Our target is guanyl-specific ribonuclease Sa3: MSSTPISSRATISATARSSDGLPTIREDQLPSEAQHTLNLIDAGGPFPFRRDGIVYHNNSGALPHHEDGWYHEYTVVTPGVSGRGPRRVVCGSDAACFWTADHYSTFRRIVR

We start from this antibody Fv, numbered sequentially along each chain: VH: QITLKESGPTLVKPTQTLTLTCTVSGFSLTSSWVHWIRQPPGKALEWLGVIGSRGQTDYNAAFMSRLTITKDNSKNQVVLTMNNMDPVDTATYYCARSEIPEYLFDYWGQGTLVTVSS VL: DIQMTQSPSSLSASVGDRVTITCKASQDIGNELAWYQQKPGKAPKLLIYDASKRATGVPDRFSGSGYGTDFTFTISSLQPEDIATYFCQQIYVLPLTFGQGTKLEIK

The two are predicted to dock like this:
């Protein structure tokens, strides 16, 4: 499965969007580390960081609105970075998952 | 009452395979993580690995080439297999429980001393 | 891997004394540190987690503090039953790693 990032350089109009208005990314376009995190989520851990799997509160409203406790966040290891770094997968109770490379500032819906 | 108890051989010869069983009671292996940790005499604890609630494992890289952790949820057993034992592997071996998402070991077994000598 | 350096390696004190043990992490772990007590021949017992929170049933004389890389564990008034080895553990990331321990003896 490809780990190639999306190639939407200056061509923003080519970015697909889901019905919730978020841009999308196919799972095979994610970095290999994010694909690994998705596999851990599917397996129920164990996760590398203690804080993997804690509630993401969505206080900014960047993700579709749901009750508190709906979203859980998981670290995507960044090569060469000490600690958790800025990359995350966030998944809801409906199994929808979202990718962020910038510490929850922007998200893409993961298409599996 | 939550308990964990390690069982298996106390003496192993170099190159042999160690198999230890952690028998748990008072909680379900489908809702907790079980870790194996060892303590060489007079030395710090060493984390060996963990088996998660759905059977996924993670191992300390220093041991992963010769370490396997498995479990049987219906028998309440978690099994450590460690190949090619060496005298430096002499230690007390513990199993310990953690709850997701914490890596806190709230319950430990009593430990079993495994001596590796010819 | 995160190295945990603990000092002192051993300590003698009298009943009623204040005892302080330190632990240093090789990288920033926030508050994600635990302290354990291990009596001879027994498994470790969790005393402190998140650097400063006492586990259930742990007496008030045990406390912890610190953030980032430098952590302190304190027994405010040493009791005879506190003879043990005390360890820190980083709980931040796998592989989990431990300090080498401080053996505490009563004079």
């Amino acid at each position: 499965m490809s780990s190639t990032p999306i190639s939407s350089r200056a061509t923003i109009s080519a970015t697909a969007r889901s019905s919730d208005g978020l841009p999308t990314i196919r799972e095979d376009q994610l970095p290999s580390e994010a694909q690994h995190t998705l596999n851990l989520i599917d397996a129920g851990g164990p996760f590398p960081f203690r804080r993997d799997g804690i509630v993401y509160h969505n206080n900014s409203g960047a993700l579709p609105h749901h009750e508190d406790g709906w979203y859980h966040e998981y670290t995507v290891v960044t090569p060469g970075v000490s600690g958790r770094g800025p990359r995350r997968v966030v998944c809801g109770s409906d199994a929808a998952c979202f990718w962020t490379a910038d510490h929850y500032s922007t998200f893409r819906r993961i298409v599996r | 009452q939550i308990t964990l108890k390690e069982s298996g051989p106390t003496l192993v010869k170099p190159t042999q395979t160690l198999t230890l069983t952690c028998t748990v009671s008072g909680f379900s292996l489908t809702s907790s993580w079980v870790h194996w940790i060892r303590q060489p005499p007079g030395k710090a604890l060493e984390w060996l690995g963990v088996i998660g609630s759905r059977g996924q494992t993670d191992y300390n890289a220093a041991f992963m080439s010769r370490l396997t952790i498995t479990k049987d949820n219906s028998k309440n057993q978690v099994v450590l297999t460690m190949n090619n034992m060496d005298p430096v592997d002499t230690a007390t071996y513990y199993c310990a429980r953690s709850e997701i998402p914490e890596y806190l070991f709230d319950y430990w077994g009593q430990g079993t001393l495994v001596t590796v000598s010819s | 891997d995160i190295q945990m350096t603990q000092s002192p390696s051993s300590l003698s004190a009298s009943v009623g004394d204040r005892v302080t043990i330190t632990c240093k992490a090789s990288q920033d772990i926030g508050n994600e540190l635990a302290w354990y007590q291990q009596k001879p021949g027994k498994a470790p017992k969790l005393l402190i987690y998140d650097a400063s929170k006492r586990a259930t049933g742990v007496p008030d004389r045990f406390s912890g503090s610190g953030y980032g890389t430098d952590f302190t564990f304190t027994i405010s008034s040493l009791q005879p039953e506190d003879i043990a080895t005390y360890f820190c553990q980083q709980i931040y990331v796998l592989p989990l790693t431990f300090g080498q321990g401080t053996k505490l003896e009563i004079k």

Every structure and outcome here is a computed prediction, not a laboratory measurement.

Our first candidate makes two replacements, heavy-chain E102Q and light-chain L94F, and it is predicted to underperform the starting design by a wide margin. Heavy-chain E102 begins by just grazing target R50, while light-chain L94 rests against target P48 and shares a backbone hydrogen bond with it. The candidate cannot be placed reliably on the target, so we have no new contacts to read. Lost charge or added bulk could be responsible. The starting design remains the template, the best design so far, on which we build.

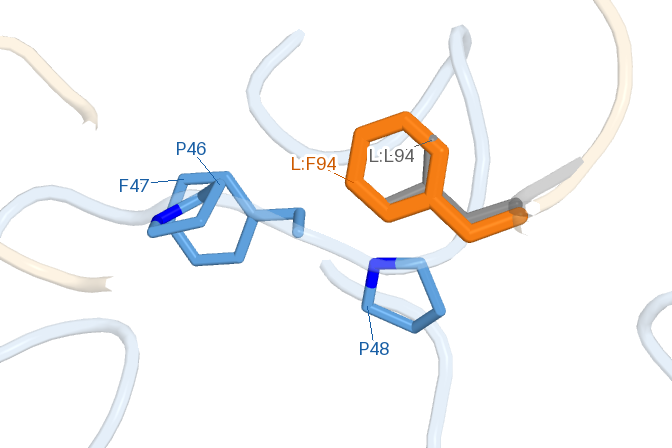
Light-chain L94F, laid onto the template's pose near target P46, F47 and P48, with the old side chain gray, the new one orange and target residues blue. Throughout, dashed lines are the polar contacts of just the one model drawn; the discussion ignores those that don't recur across predictions.

With heavy-chain P101Q in place, the antibody is predicted to bind far better. The proline, in CDR-H3, only brushes target R50 and D52. Glutamine lies against target F47 and hydrogen-bonds to the backbone of F47 and F49. Its amide can pair with an exposed loop backbone as a proline ring cannot, which probably explains the gain. Heavy-chain E102 also picks up a backbone hydrogen bond to target R50, and heavy-chain D58 meets target P46. This becomes the template.

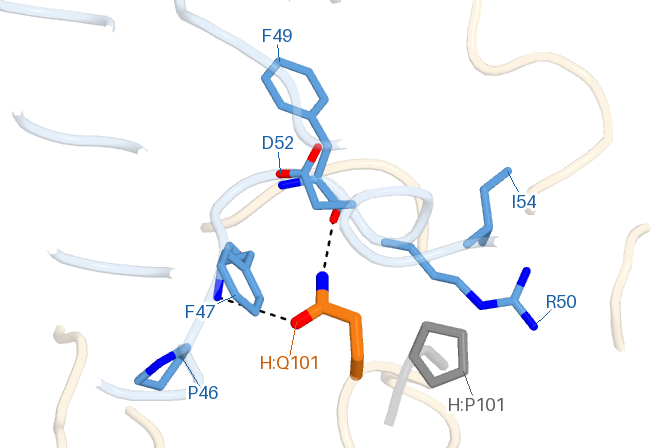
Heavy-chain P101Q, with target P46, F47, F49, R50 and D52.

Now take heavy-chain D58A, for which the computed verdict is beneficial. Both side chains at this CDR-H2 position touch target P46, but a methyl group is plausibly a better neighbour for that nonpolar ring than a carboxylate that prefers water. Nearby, heavy-chain Q56 trades its contact with target A43 for a hydrogen bond to the G44 backbone. Light-chain E32 stops packing against target R50, and light-chain Y92 loses its bond to the backbone of target R84. We carry the alanine forward.

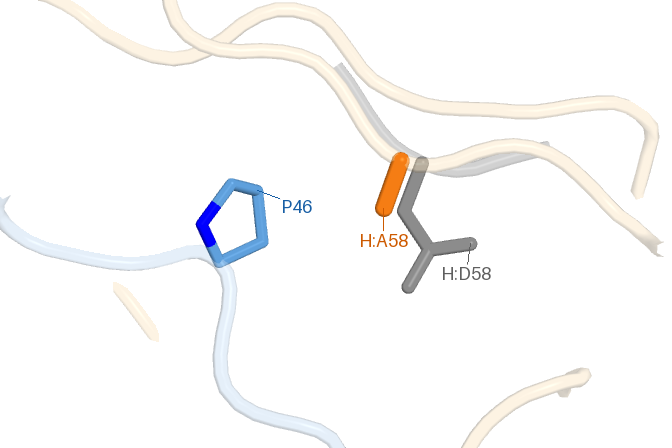
Heavy-chain D58A beside target P46.

Against that template, heavy-chain Q56Y is predicted to be roughly equivalent. The glutamine, also in CDR-H2, bonds to the backbone of target G44 and lies along G45 and P46. Tyrosine leans on target A43 instead, and light-chain Y92 recovers its bond to target R84. The gains and losses may simply balance, and we keep the glutamine.

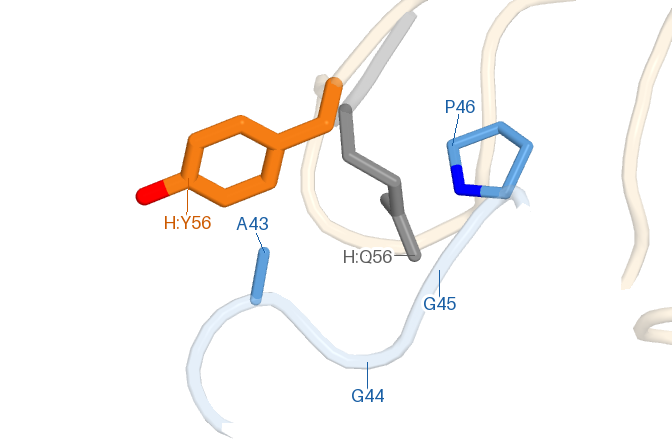
Heavy-chain Q56Y, with target A43, G44, G45 and P46.

The next candidate pairs heavy-chain E102D with light-chain V93I, and in the prediction it about matches the template. Aspartate is shorter than glutamate, yet it keeps both the salt bridge and the backbone hydrogen bond to target R50. In CDR-L3, isoleucine sits against target F49 as valine does. Each replacement preserves the character of its position, which fits the outcome. Neither is adopted.

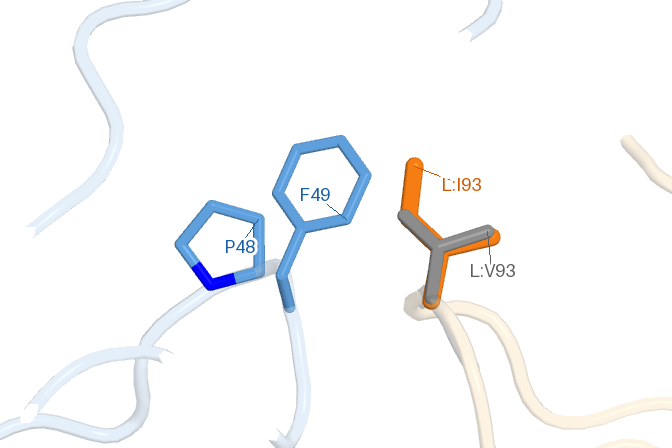
Light-chain V93I beside target P48 and F49.

With heavy-chain Y103E, we expect the antibody to bind far worse. This CDR-H3 tyrosine does two jobs: it hydrogen-bonds to the backbone of target F47 and presses against target R50. With glutamate, no dependable pose emerges. You might think an acid would be welcome beside an arginine, but it has neither the broad ring nor the hydrogen-bond donor of tyrosine, and its charge apparently cannot compensate. The tyrosine stays.

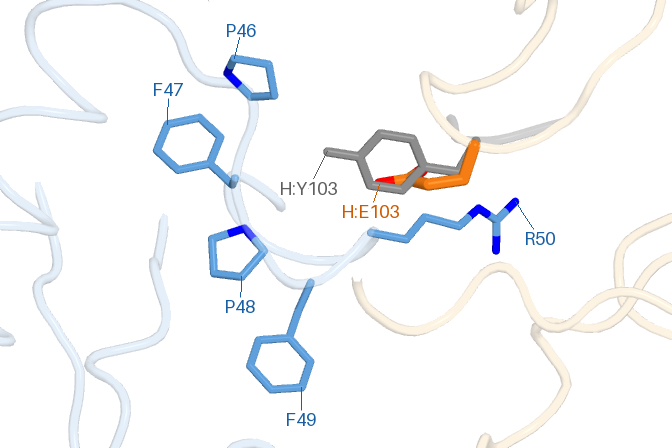
Heavy-chain Y103E, laid onto the template's pose along target P46 through R50.

For heavy-chain Y103R together with light-chain D50S, the computed verdict is strongly detrimental. The arginine looks busy, bonding to the backbone of target F47 and P48 and touching F49 and R50. But the serine, in CDR-L2, gives up the aspartate's salt bridge to target R50, and light-chain E32 loses its own bridge there while gaining a packing contact. Heavy-chain Q101 also loses its bonds to the target backbone. A positive charge added and a negative one removed may unsettle the surroundings of target R50, though we cannot divide the blame. The template stands.

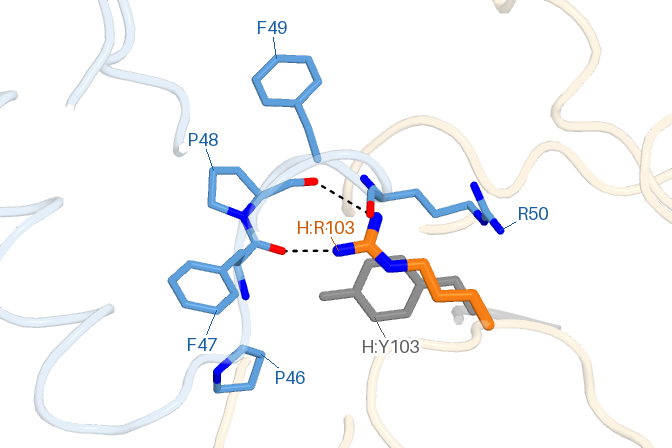
Heavy-chain Y103R, with target F47, P48, F49 and R50.

Set against the template, heavy-chain Q101S plus light-chain L94K is predicted to be far worse. The glutamine's bonds to target F47 and F49 disappear, as does the leucine's hold on target P48. Neither new residue finds a lasting contact, and the antibody shifts on the target. Serine may be too short to reach, and lysine may be a poor partner for proline; either could contribute. We take neither forward.

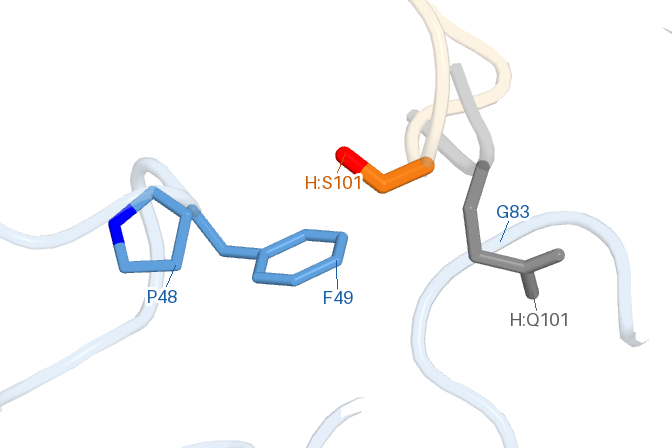
Heavy-chain Q101S, with the template laid onto the candidate's pose and target P48, F49 and G83 drawn.

Light-chain I91L is predicted to perform about as well as the template. In CDR-L3, isoleucine and leucine both rest against target R50. They are the same size and differ in where they branch, so this contact seems indifferent to that detail of shape. We stay with isoleucine.

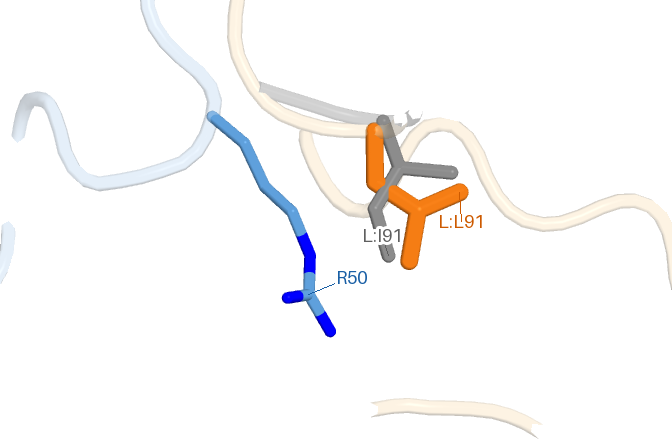
Light-chain I91L beside target R50.

With heavy-chain G52A and L104Y in place, modelled binding is better. The glycine in CDR-H2 has no consistent contact, whereas alanine reaches target P46. In CDR-H3, position 104 only skims target R50, whether leucine or tyrosine. Meanwhile, heavy-chain Q56 moves from target G44, G45 and P46 back to A43, and heavy-chain E102 settles against target R50. The extra methyl beside the proline is a tempting explanation, but neither replacement is tested alone. Both enter the template.

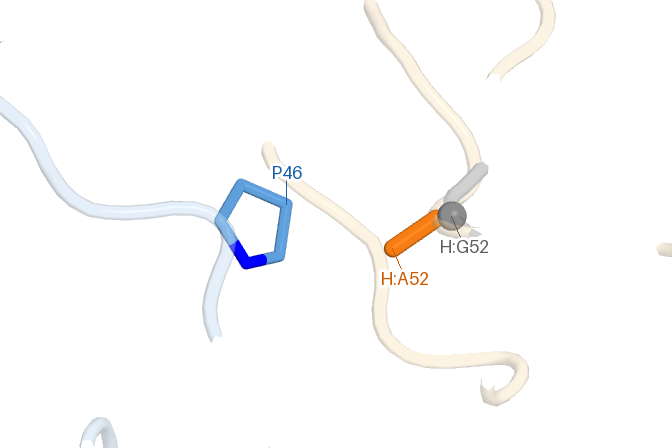
Heavy-chain G52A beside target P46.

On light-chain D50E, the computed verdict is inconsequential. Glutamate retains the aspartate's salt bridge to target R50 and, with its longer side chain, also packs against it. The charges are already paired, and the added contact seems to offer little more. The template keeps its aspartate.

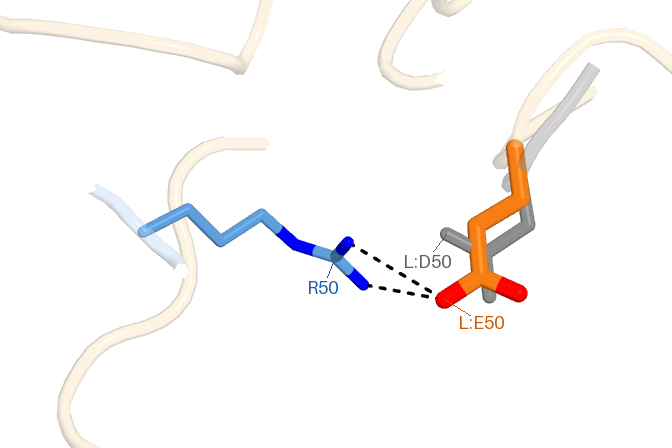
Light-chain D50E beside target R50.

Now compare heavy-chain Q101N plus light-chain E32F with the template: the prediction is far worse. Asparagine has the same amide as glutamine on a shorter stem, and it loses the bonds to target F47 and F49, merely brushing the loop. In CDR-L1, phenylalanine touches target R50 and R51 but cannot make the glutamate's salt bridge to R50. Heavy-chain E102 and light-chain I91 also stop packing against that arginine. Reach, charge or both may matter here, and we leave the pair behind.

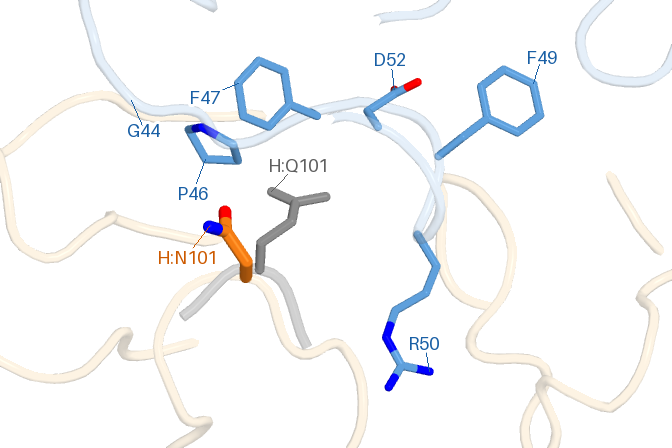
Heavy-chain Q101N, with target G44, F47, F49 and R50.

The candidate carrying light-chain V93T roughly matches the template in the prediction. Threonine is shaped much like valine and preserves the contact with target F49, while adding a hydrogen bond to the backbone of target P48. Why no gain? Perhaps the new bond only repays the cost of taking a polar group out of water. Valine remains.

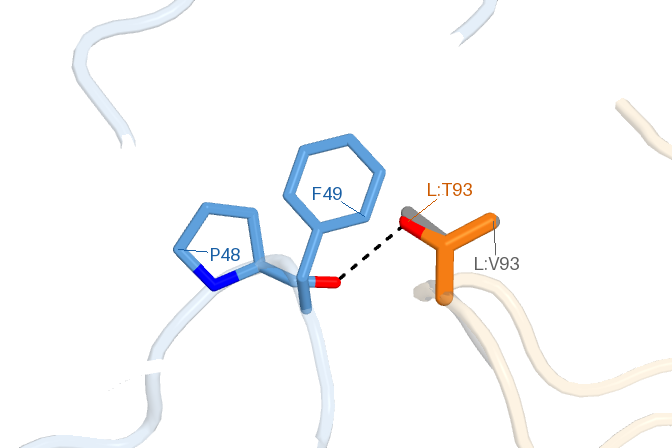
Light-chain V93T beside target P48 and F49.

With heavy-chain E102D on its own, the antibody is expected to bind about the same. The shorter acid gives up packing against target R50 but holds on to the salt bridge. That agrees with the earlier candidate containing this replacement, and suggests that either length can deliver the charge. The template is unchanged.

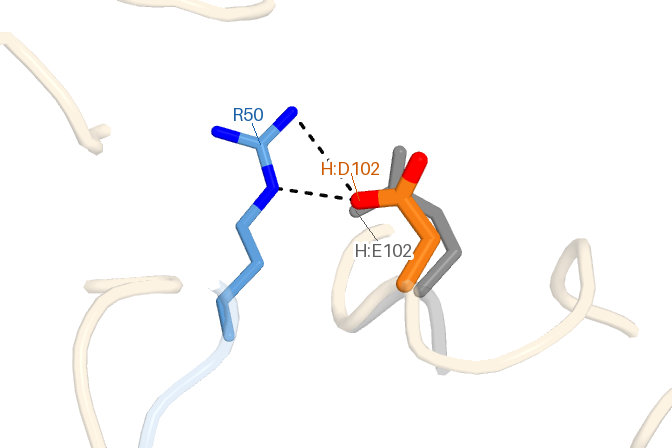
Heavy-chain E102D beside target R50.

For light-chain D50Q, the predicted effect is negligible. Neutral glutamine loses the salt bridge to target R50 and lies against the arginine instead. So this particular charge appears dispensable, perhaps because light-chain E32 and heavy-chain E102 are still there. It also warns us against blaming the earlier candidate with serine here on this lost charge alone. We retain the aspartate.

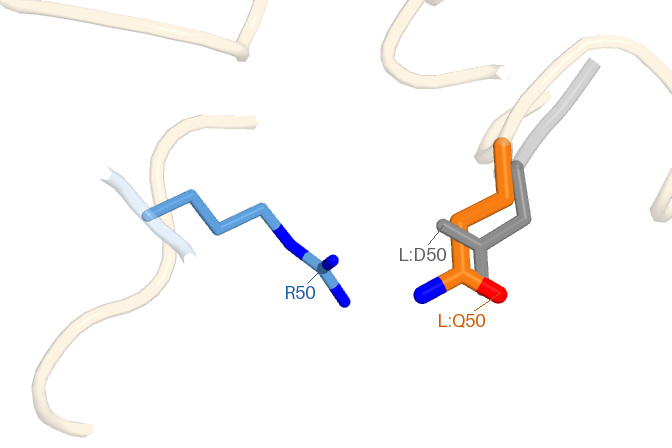
Light-chain D50Q beside target R50.

Relative to the template, heavy-chain R54Y with heavy-chain A58L is predicted to be worse. The arginine in CDR-H2 touches target A43 and hydrogen-bonds to the backbone of D42 and A43, at the end of a helix, where free carbonyls suit a positive donor. Tyrosine makes no stable contact, although heavy-chain Q56 gains a bond to the backbone of target A43. Leucine touches target P46, as alanine does. Losing the arginine's bonds is a plausible cause, but the leucine's bulk could also count. Neither is kept.

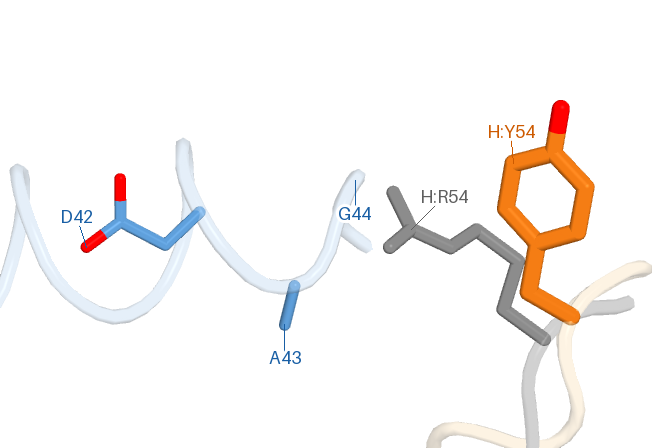
Heavy-chain R54Y, with target D42, A43 and G44.

The best design overall therefore carries heavy-chain G52A, D58A, P101Q and L104Y, with the light chain unchanged. It is predicted to be far better than the start, and its interface is modelled with confidence.

Here is its sequence: VH: QITLKESGPTLVKPTQTLTLTCTVSGFSLTSSWVHWIRQPPGKALEWLGVIASRGQTAYNAAFMSRLTITKDNSKNQVVLTMNNMDPVDTATYYCARSEIQEYYFDYWGQGTLVTVSS VL: DIQMTQSPSSLSASVGDRVTITCKASQDIGNELAWYQQKPGKAPKLLIYDASKRATGVPDRFSGSGYGTDFTFTISSLQPEDIATYFCQQIYVLPLTFGQGTKLEIK

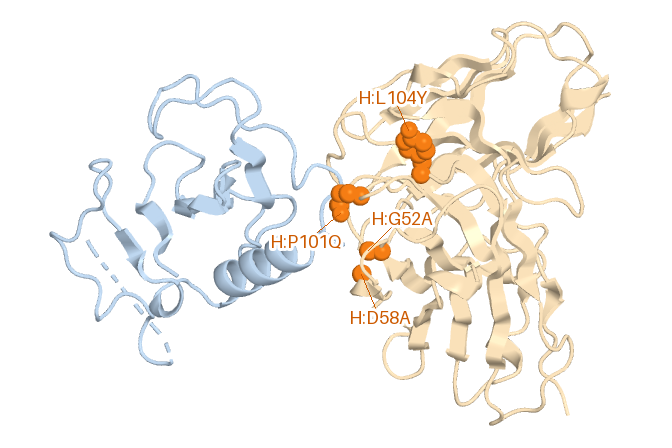
The whole final complex, with the target pale blue, the antibody pale orange and the side chains that differ from the start as orange spheres.

So what does this target want? The predictions favor a binder that grips its loop from P46 to R51, backbone as well as side chains. That means glutamine at heavy-chain 101 and tyrosine at heavy-chain 103, both long enough to hydrogen-bond to the backbone, with light-chain Y92 and L94 pairing their own backbones with target R50 and P48. Around target P46, they favor nonpolar surface: heavy-chain W33 and V50, with alanines at 58 and possibly 52. Heavy-chain R54 supplies donors to the adjoining helix. Around target R50, they favor acids at light-chain 32 and heavy-chain 102, though neither charge is removed in isolation.

There is room for conservative replacements at heavy-chain 102 and light-chain 50, 91 and 93, and for tyrosine at heavy-chain 56. The predictions argue against an acid at heavy-chain 58 or 103, and against proline at heavy-chain 101. With less certainty, because these replacements come in pairs, they also discourage shortening heavy-chain Q101, giving up heavy-chain R54, putting an aromatic or positive side chain at light-chain 94, and making the surroundings of target R50 markedly more positive.